Scientist: The target is the UPF0125 protein H0V78_13370 from a Burkholderiales bacterium, and the site is a surface of strands flanked by helices and loops. The binder is a nanobody, and both chains are numbered sequentially.

Target: MRRPNEALITVEIVYATVDAQTLIAMQVEARTTAAQAIAQCGILRQHPEIAKADIGIFGRPVRSDTVLRDHDRIEIYRPLINDPKHQRQSRARSSLKR

Starting nanobody: QVQLVESGGGSVQAGGSLRLSCAASGSISSFSVLAWFRQAPGKGREGVAVIFGRTYYADAVKGRFTISQDNAKNTLYLQMNSLKPEDTAMYYCAAAANVRQIIYERLEEKIDYWGQGTQVTVSS

A model of the two together, with the target as the first chain:
Amino acid sequence: MRRPNEALITVEIVYATVDAQTLIAMQVEARTTAAQAIAQCGILRQHPEIAKADIGIFGRPVRSDTVLRDHDRIEIYRPLINDPKHQRQSRARSSLKR
Amino acid sequence: QVQLVESGGGSVQAGGSLRLSCAASGSISSFSVLAWFRQAPGKGREGVAVIFGRTYYADAVKGRFTISQDNAKNTLYLQMNSLKPEDTAMYYCAAAANVRQIIYERLEEKIDYWGQGTQVTVSS
């Protein structure tokens, strides 16, 4: 383990629902992966559905074991709700009138 | 115990500039979070700019305000350009130590030390 300031990078995590956005900034060690940052920030305690969510960095899907760079922003995509009624309520294209 | 004292507030016409200063009684380099907040009359206090490894700005002030620190002078600054009447508020210097992460929407919860505030009034 090196001195924290020499090895630290600053990354962001964003998770948006229909009603709210959670935007977290955190300092992590170099070579921290996206999965490790998500676990360290505590967002899983309030949003356990994120454990299975797809993630992106700057609009590109990435694997959870992706090593982060300084200034990366991890974008956590809202997982699909596995409830038949909710699946049919996605925008009017599927079945729900507007 | 750390004391923060703001200065540089005042009245200015829309389009004008002001530079706020915040003098700290302790070493400013020891804080992991340095921030400016503002509170307009009848509104909640909101974060304006923060230094946490890098800088972050509220959308309403991006491109117009710049937060900076001078560790030798133990001072935090807020340069405010292109001021608008909606920038009228009491501005507060804020600091926290030993913070490893922040949630921008809940930044206020992480703050250990507050200044008493300096009034900024922007007239049209």
């Amino acid at each position: 383990m090196r001195r924290p300031n020499e090895a630290l990078i600053t990354v962001e995590i964003v998770y948006a629902t229909v009603d709210a956005q959670t935007l977290i900034a955190m300092q992590v060690e170099a070579r921290t992966t996206a999965a490790q940052a998500i676990a360290q920030c505590g967002i899983l305690r309030q949003h356990p559905e994120i454990a299975k969510a797809d993630i992106g960095i700057f609009g590109r899907p990435v694997r959870s074991d992706t090593v982060l760079r300084d200034h990366d922003r991890i974008e956590i995509y809202r997982p699909l709700i596995n409830d038949p009624k909710h699946q049919r309520q996605s925008r009017a294209r599927s079945s729900l009138k507007r | 115990q750390v004391q923060l004292v703001e200065s540089g507030g005042g009245s200015v016409q829309a389009g004008g500039s002001l530079r706020l200063s915040c003098a700290a009684s302790g070493s400013i380099s020891s804080f992991s979070v340095l921030a400016w907040f503002r509170q307009a009359p009848g509104k909640g206090r909101e974060g304006v700019a923060v230094i946490f490894g890098r800088t972050y700005y509220a959308d309403a002030v991006k491109g117009r305000f710049t937060i900076s620190q001078d560790n030798a002078k133990n001072t935090l600054y807020l340069q405010m350009n292109s001021l608008k009447p909606e920038d009228t508020a009491m501005y507060y210097c804020a600091a926290a130590a030993n913070v490893r992460q922040i949630i921008y929407e809940r930044l206020e919860e992480k703050i250990d030390y507050w200044g008493q505030g300096t009034q900024v009034t922007v007239s049209s």

Colleague: All structures and outcomes here are computed predictions, untested by experiment.

Scientist: Binder Phe52, in CDR2, rests against target Ala25, Met26 and Gln27. What does F52W do?

Colleague: Predicted affinity is lower. Tryptophan also reaches target Thr10, but binder Ile102 loses its packing on target Ala25, and binder Tyr104 its hydrogen bond to target Glu12. The bigger ring may displace its neighbours.

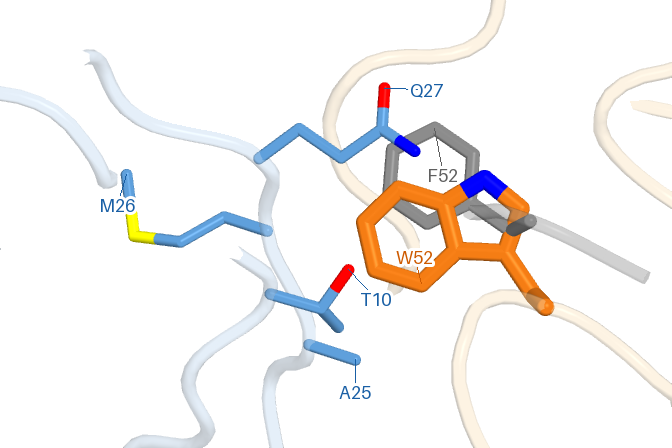
F52W beside target Thr10, Ala25, Met26 and Gln27, with the old side chain gray, the new orange and the target blue. The close-ups each come from a single predicted structure, whose polar contacts are dashed; some don't hold up in repeat predictions, and the text doesn't count them.

Scientist: And F52V+I103K? Binder Ile103, in CDR3, only grazes target Thr22, Leu23 and Ile24.

Colleague: The predicted effect is strongly negative. No reliable binding arrangement emerges, and this round alone cannot separate the mutations.

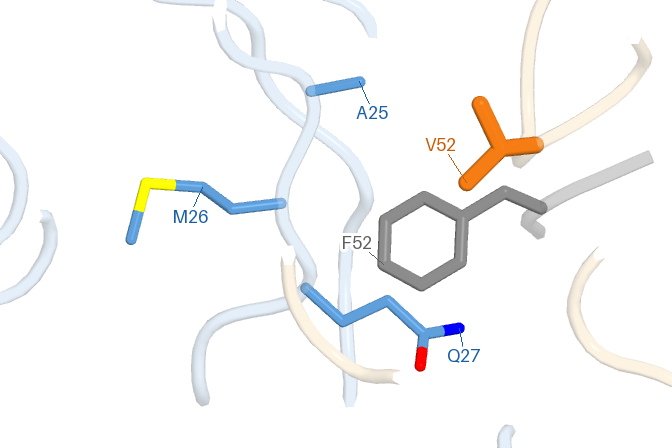
F52V near target Ala25, Met26 and Gln27.

Scientist: What about F52I+I102Q? Binder Ile102 packs against target Ala25, and their backbones share a hydrogen bond.

Colleague: That is expected to reduce affinity greatly. The binder's placement is uncertain; losing a ring and adding a polar group may both weaken the packing around Ala25.

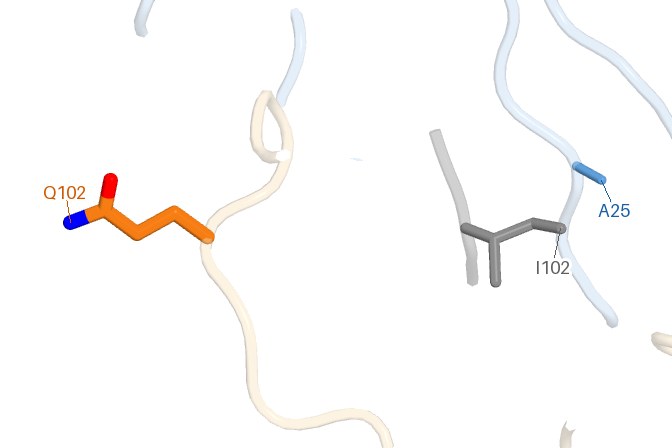
I102Q overlaid on the earlier pose, by target Ala25.

Scientist: Binder Arg100 pairs its backbone with target Gln27. How does R100Y+I102L fare?

Colleague: Predicted affinity is lower. Both positions keep their backbone bonds, but leucine does not pack on target Ala25, and binder Tyr104 loses its backbone bond to target Leu23. Isoleucine, branched close to the backbone, may better support this strand-like pairing.

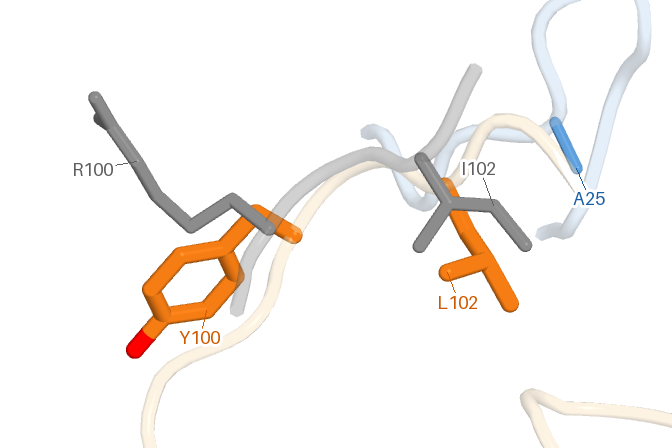
R100Y+I102L with target Ala25.

Scientist: What if F52V comes alone, replacing the ring over target Ala25 to Gln27?

Colleague: Predicted affinity is much lower, with no dependable pose. This mutation is damaging even without I103K, perhaps because valine is too short to fill the space.

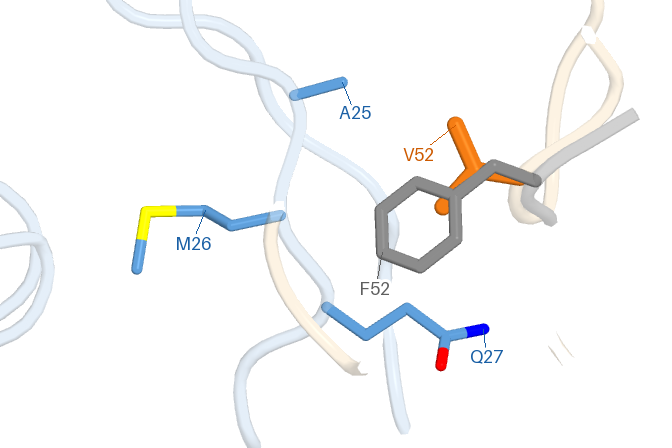
F52V alone, facing target Ala25, Met26 and Gln27.

Scientist: Binder Gln101 lies against target Ile24, Met26 and Cys41, hydrogen-bonding to the cysteine's backbone. What about R100K+Q101E?

Colleague: The predicted effect is negative, and the geometry is unclear. Glutamate would lose the amide's hydrogen-bond donor and bring a charge to a nonpolar patch, though the lysine may contribute too.

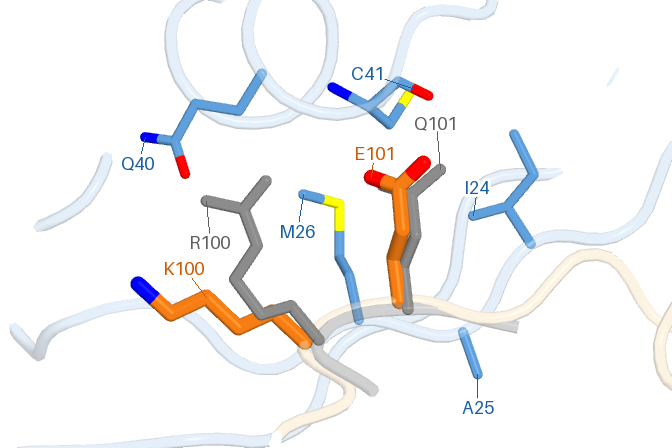
R100K+Q101E with target Ile24, Met26 and Cys41.

Scientist: Binder Tyr56 has no consistent contact, while Arg100 has that backbone bond. What comes of Y56F+R100Y?

Colleague: Predicted affinity is about unchanged, so the pair is not kept. Phe56 merely brushes the target. Tyr100 retains the bond and packs on target Leu8, while binder Arg54 loses a hydrogen bond to target His71, possibly an even trade.

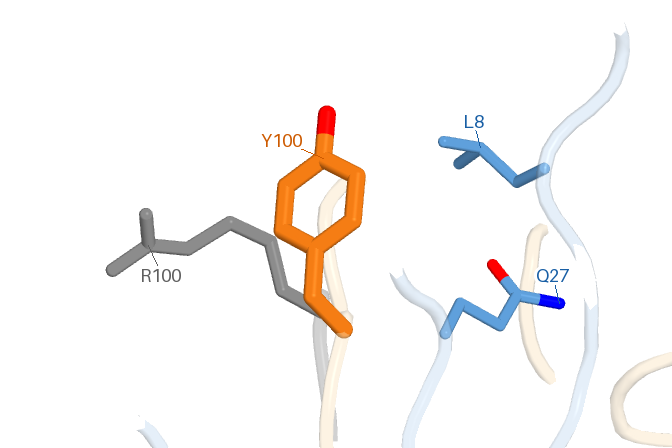
R100Y beside target Leu8 and Gln27.

Scientist: And I102T, at the contact with target Ala25?

Colleague: It is expected to reduce affinity, and leaves the pose unsettled. Threonine keeps the branching but is smaller and polar, which suggests that nonpolar bulk matters here as well as shape.

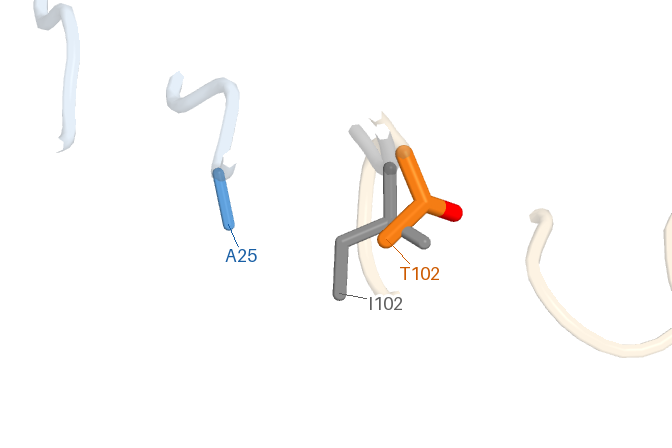
I102T next to target Ala25.

Scientist: Back at the ring covering target Ala25 to Gln27, what does F52L do?

Colleague: The predicted effect is roughly neutral, and Phe52 stays. Leucine holds target Ala25 and Gln27 but not Met26, while binder Ile103 gains packing on target Ile24. Suitable nonpolar size seems more important than aromaticity.

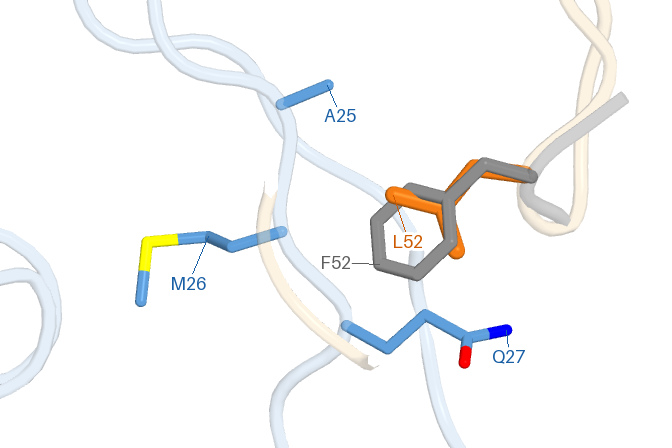
F52L with target Ala25, Met26 and Gln27.

Scientist: Binder Gly53 skims target Thr10 and Gln27, and binder Arg54 touches target Thr10 and bonds to His71. What about G53K+R54K?

Colleague: Predicted affinity is higher, and this becomes the working design. Lys53 packs against target Thr10 and Gln27, and Lys54 forms a salt bridge with target Glu12, whose hydrogen bond switches from binder Tyr104 to Tyr56. Added packing and charge pairing could each help.

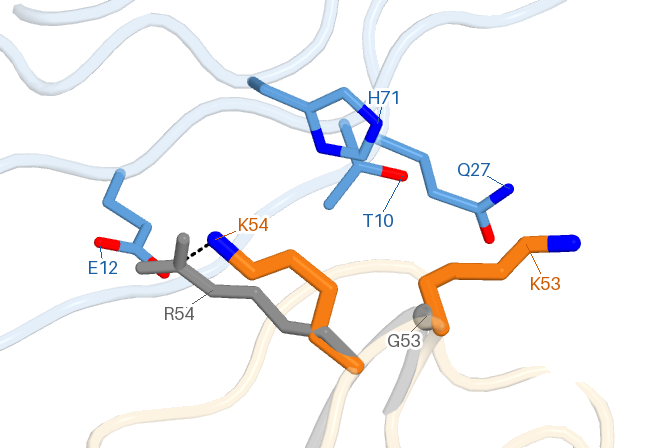
G53K+R54K with target Thr10, Glu12, Gln27 and His71, the old binder overlaid on the new pose.

Scientist: Binder Phe52 now packs on just target Ala25 and Met26. How does F52W fare here?

Colleague: Its predicted effect is again negative. Tryptophan reaches target Gln27, but binder Ile102 once more loses its packing on Ala25, consistent with crowding.

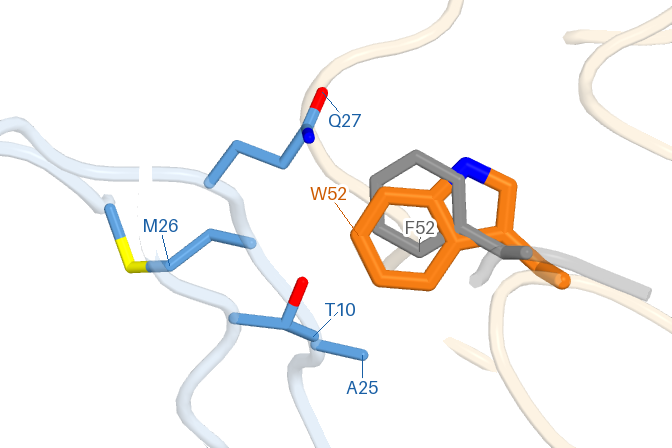
F52W among target Thr10, Ala25, Met26 and Gln27.

Scientist: What about A58M+E105W? Binder Ala58 makes no lasting contact, while Glu105 touches target Thr22 and hydrogen-bonds to the backbone of target Leu23.

Colleague: Predicted affinity is far lower, and the binder cannot be placed reliably. Tryptophan may sacrifice that bond or be too bulky, but the methionine's share is unknown.

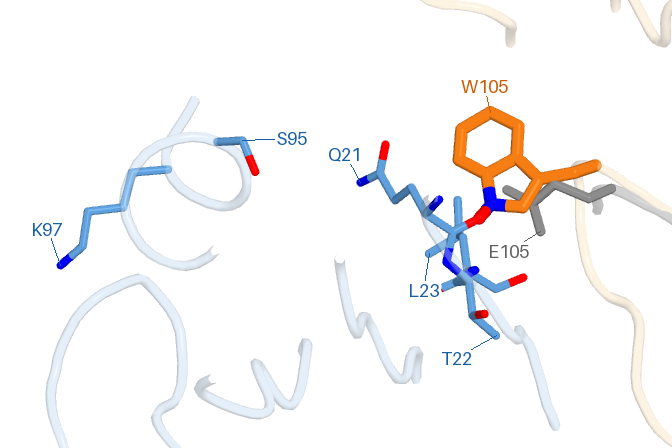
E105W near target Gln21, Thr22 and Leu23.

Scientist: In the working design, Ile103 leans on target Ile24. What does I103Q do?

Colleague: It is expected to reduce affinity sharply. No trustworthy pose remains; a long, flexible polar side chain may be a poor partner for Ile24.

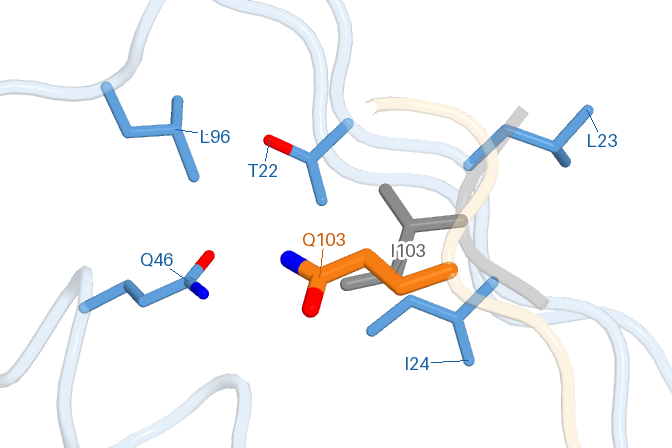
I103Q with target Thr22, Leu23, Ile24 and Gln46.

Scientist: And I103T+E105Q, changing the residues that meet target Thr22 to Ile24?

Colleague: The predicted effect is positive, and both join the working design. Thr103 still packs on Ile24, perhaps because it is branched like isoleucine. Gln105 keeps the glutamate's contacts and adds packing on target Gln21 and a hydrogen bond to its backbone, plausibly through the amide donor. Binder Tyr56 also settles against target Leu23. Neither mutation can be credited alone.

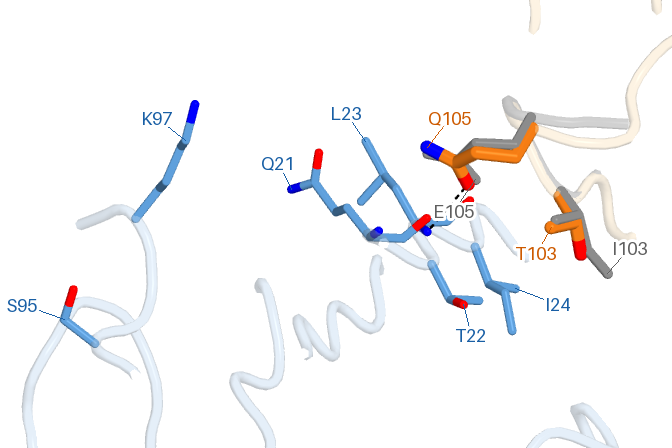
I103T+E105Q along target Gln21 to Ile24.

Scientist: With binder Tyr56 now on target Leu23, what about Y56D?

Colleague: Predicted affinity is much lower, with the arrangement in doubt. Aspartate removes the ring and may be repelled by nearby target Glu12.

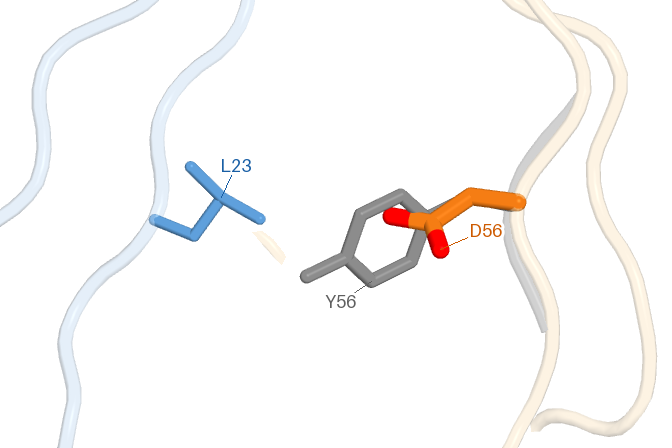
Y56D superimposed on the earlier pose, by target Leu23.

Scientist: And Y56V+R100L? Binder Arg100 currently touches target Leu8 besides pairing with Gln27.

Colleague: The predicted effect is strongly negative, and no clear pose results. Valine may fall short of target Leu23, though the leucine could also be responsible.

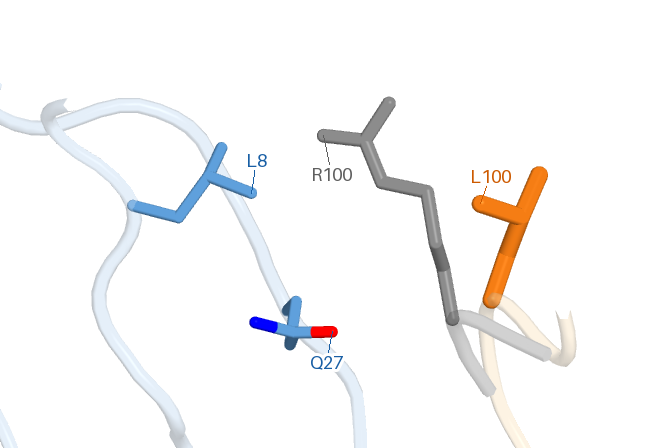
R100L placed on the earlier pose, near target Leu8 and Gln27.

Scientist: Binder Tyr104 packs against target Leu23 and pairs with its backbone. What does Y104F do?

Colleague: It is expected to enhance affinity, and enters the working design. The contacts are unchanged, so they do not explain the gain. Possibly the hydroxyl, no longer bonded to target Glu12, is costly to bury.

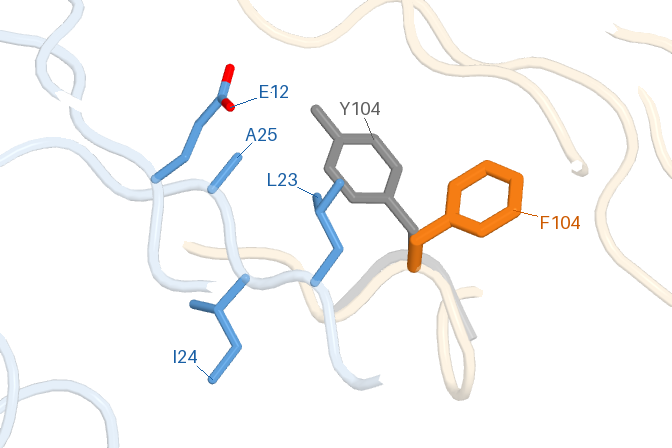
Y104F with target Glu12, Leu23, Ile24 and Ala25.

Scientist: Binder Arg100 now sits near the like charge of target Arg2, and binder Ile102 remains on target Ala25. What about R100H+I102N?

Colleague: Predicted affinity is far lower, without a credible pose. Losing isoleucine's nonpolar packing may outweigh any relief of repulsion, though the mutations are not separated.

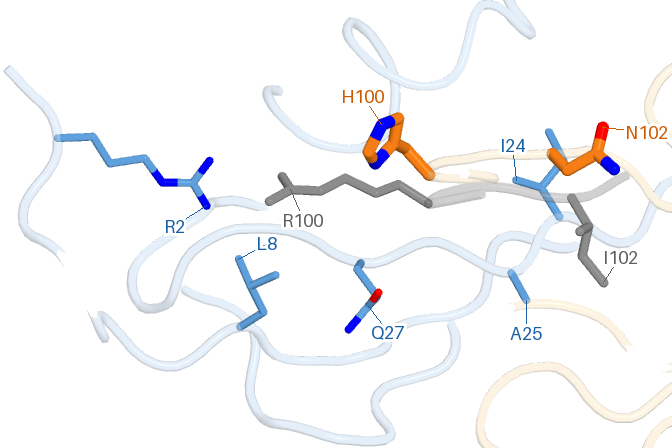
R100H+I102N overlaid on the earlier pose, with target Arg2, Ala25 and Gln27.

Scientist: And F104H+R106L? Binder Phe104 rests on target Leu23, and binder Arg106 hardly reaches target Gln46.

Colleague: The pair is expected to reduce affinity greatly, and the placement becomes unreliable. Polar histidine may suit Leu23 poorly, but losing the arginine could matter too.

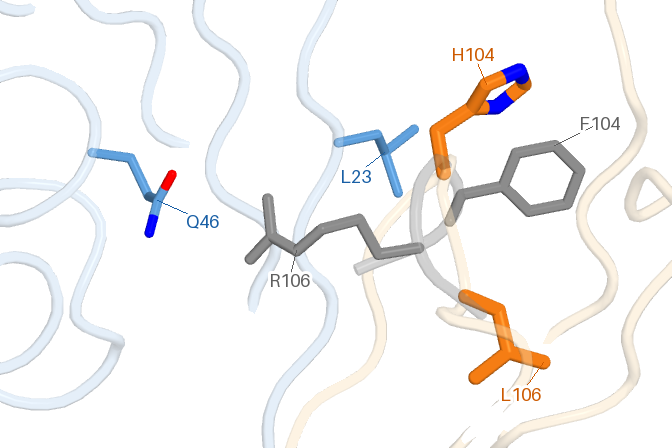
F104H+R106L set on the earlier pose, beside target Leu23 and Gln46.

Scientist: Which design is best overall?

Colleague: The one carrying G53K+R54K+I103T+Y104F+E105Q. Its predicted affinity is much higher than the starting nanobody's, and its interface is modelled with confidence.

Its sequence: QVQLVESGGGSVQAGGSLRLSCAASGSISSFSVLAWFRQAPGKGREGVAVIFKKTYYADAVKGRFTISQDNAKNTLYLQMNSLKPEDTAMYYCAAAANVRQITFQRLEEKIDYWGQGTQVTVSS

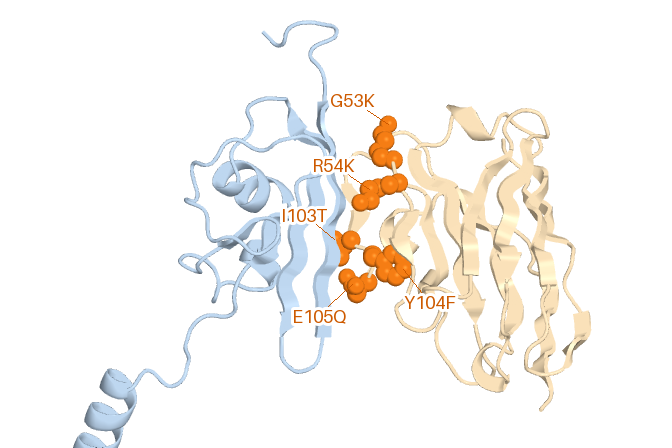
The whole complex, with the target pale blue, the binder pale orange and the mutated side chains as orange spheres.

Scientist: So what does this target want from a binder?

Colleague: The predictions favor a CDR3 whose backbone at positions 100, 102 and 104 pairs with target Gln27, Ala25 and Leu23. Along it, they favor nonpolar Ile102 and Phe104, a compact branched residue at 103, and glutamines at 101 and 105 that hydrogen-bond to the target's backbone. In CDR2, they favor phenylalanine or leucine at 52, an aromatic ring at 56, and the lysine pair at 53 and 54, which supplies packing and a positive charge for target Glu12.

They disfavor tryptophan or valine at 52, aspartate at 56, polar residues at 102 and glutamine at 103. Glutamate at 101, histidine at 104 and tryptophan at 105 also look best avoided, though that evidence comes only from paired mutations.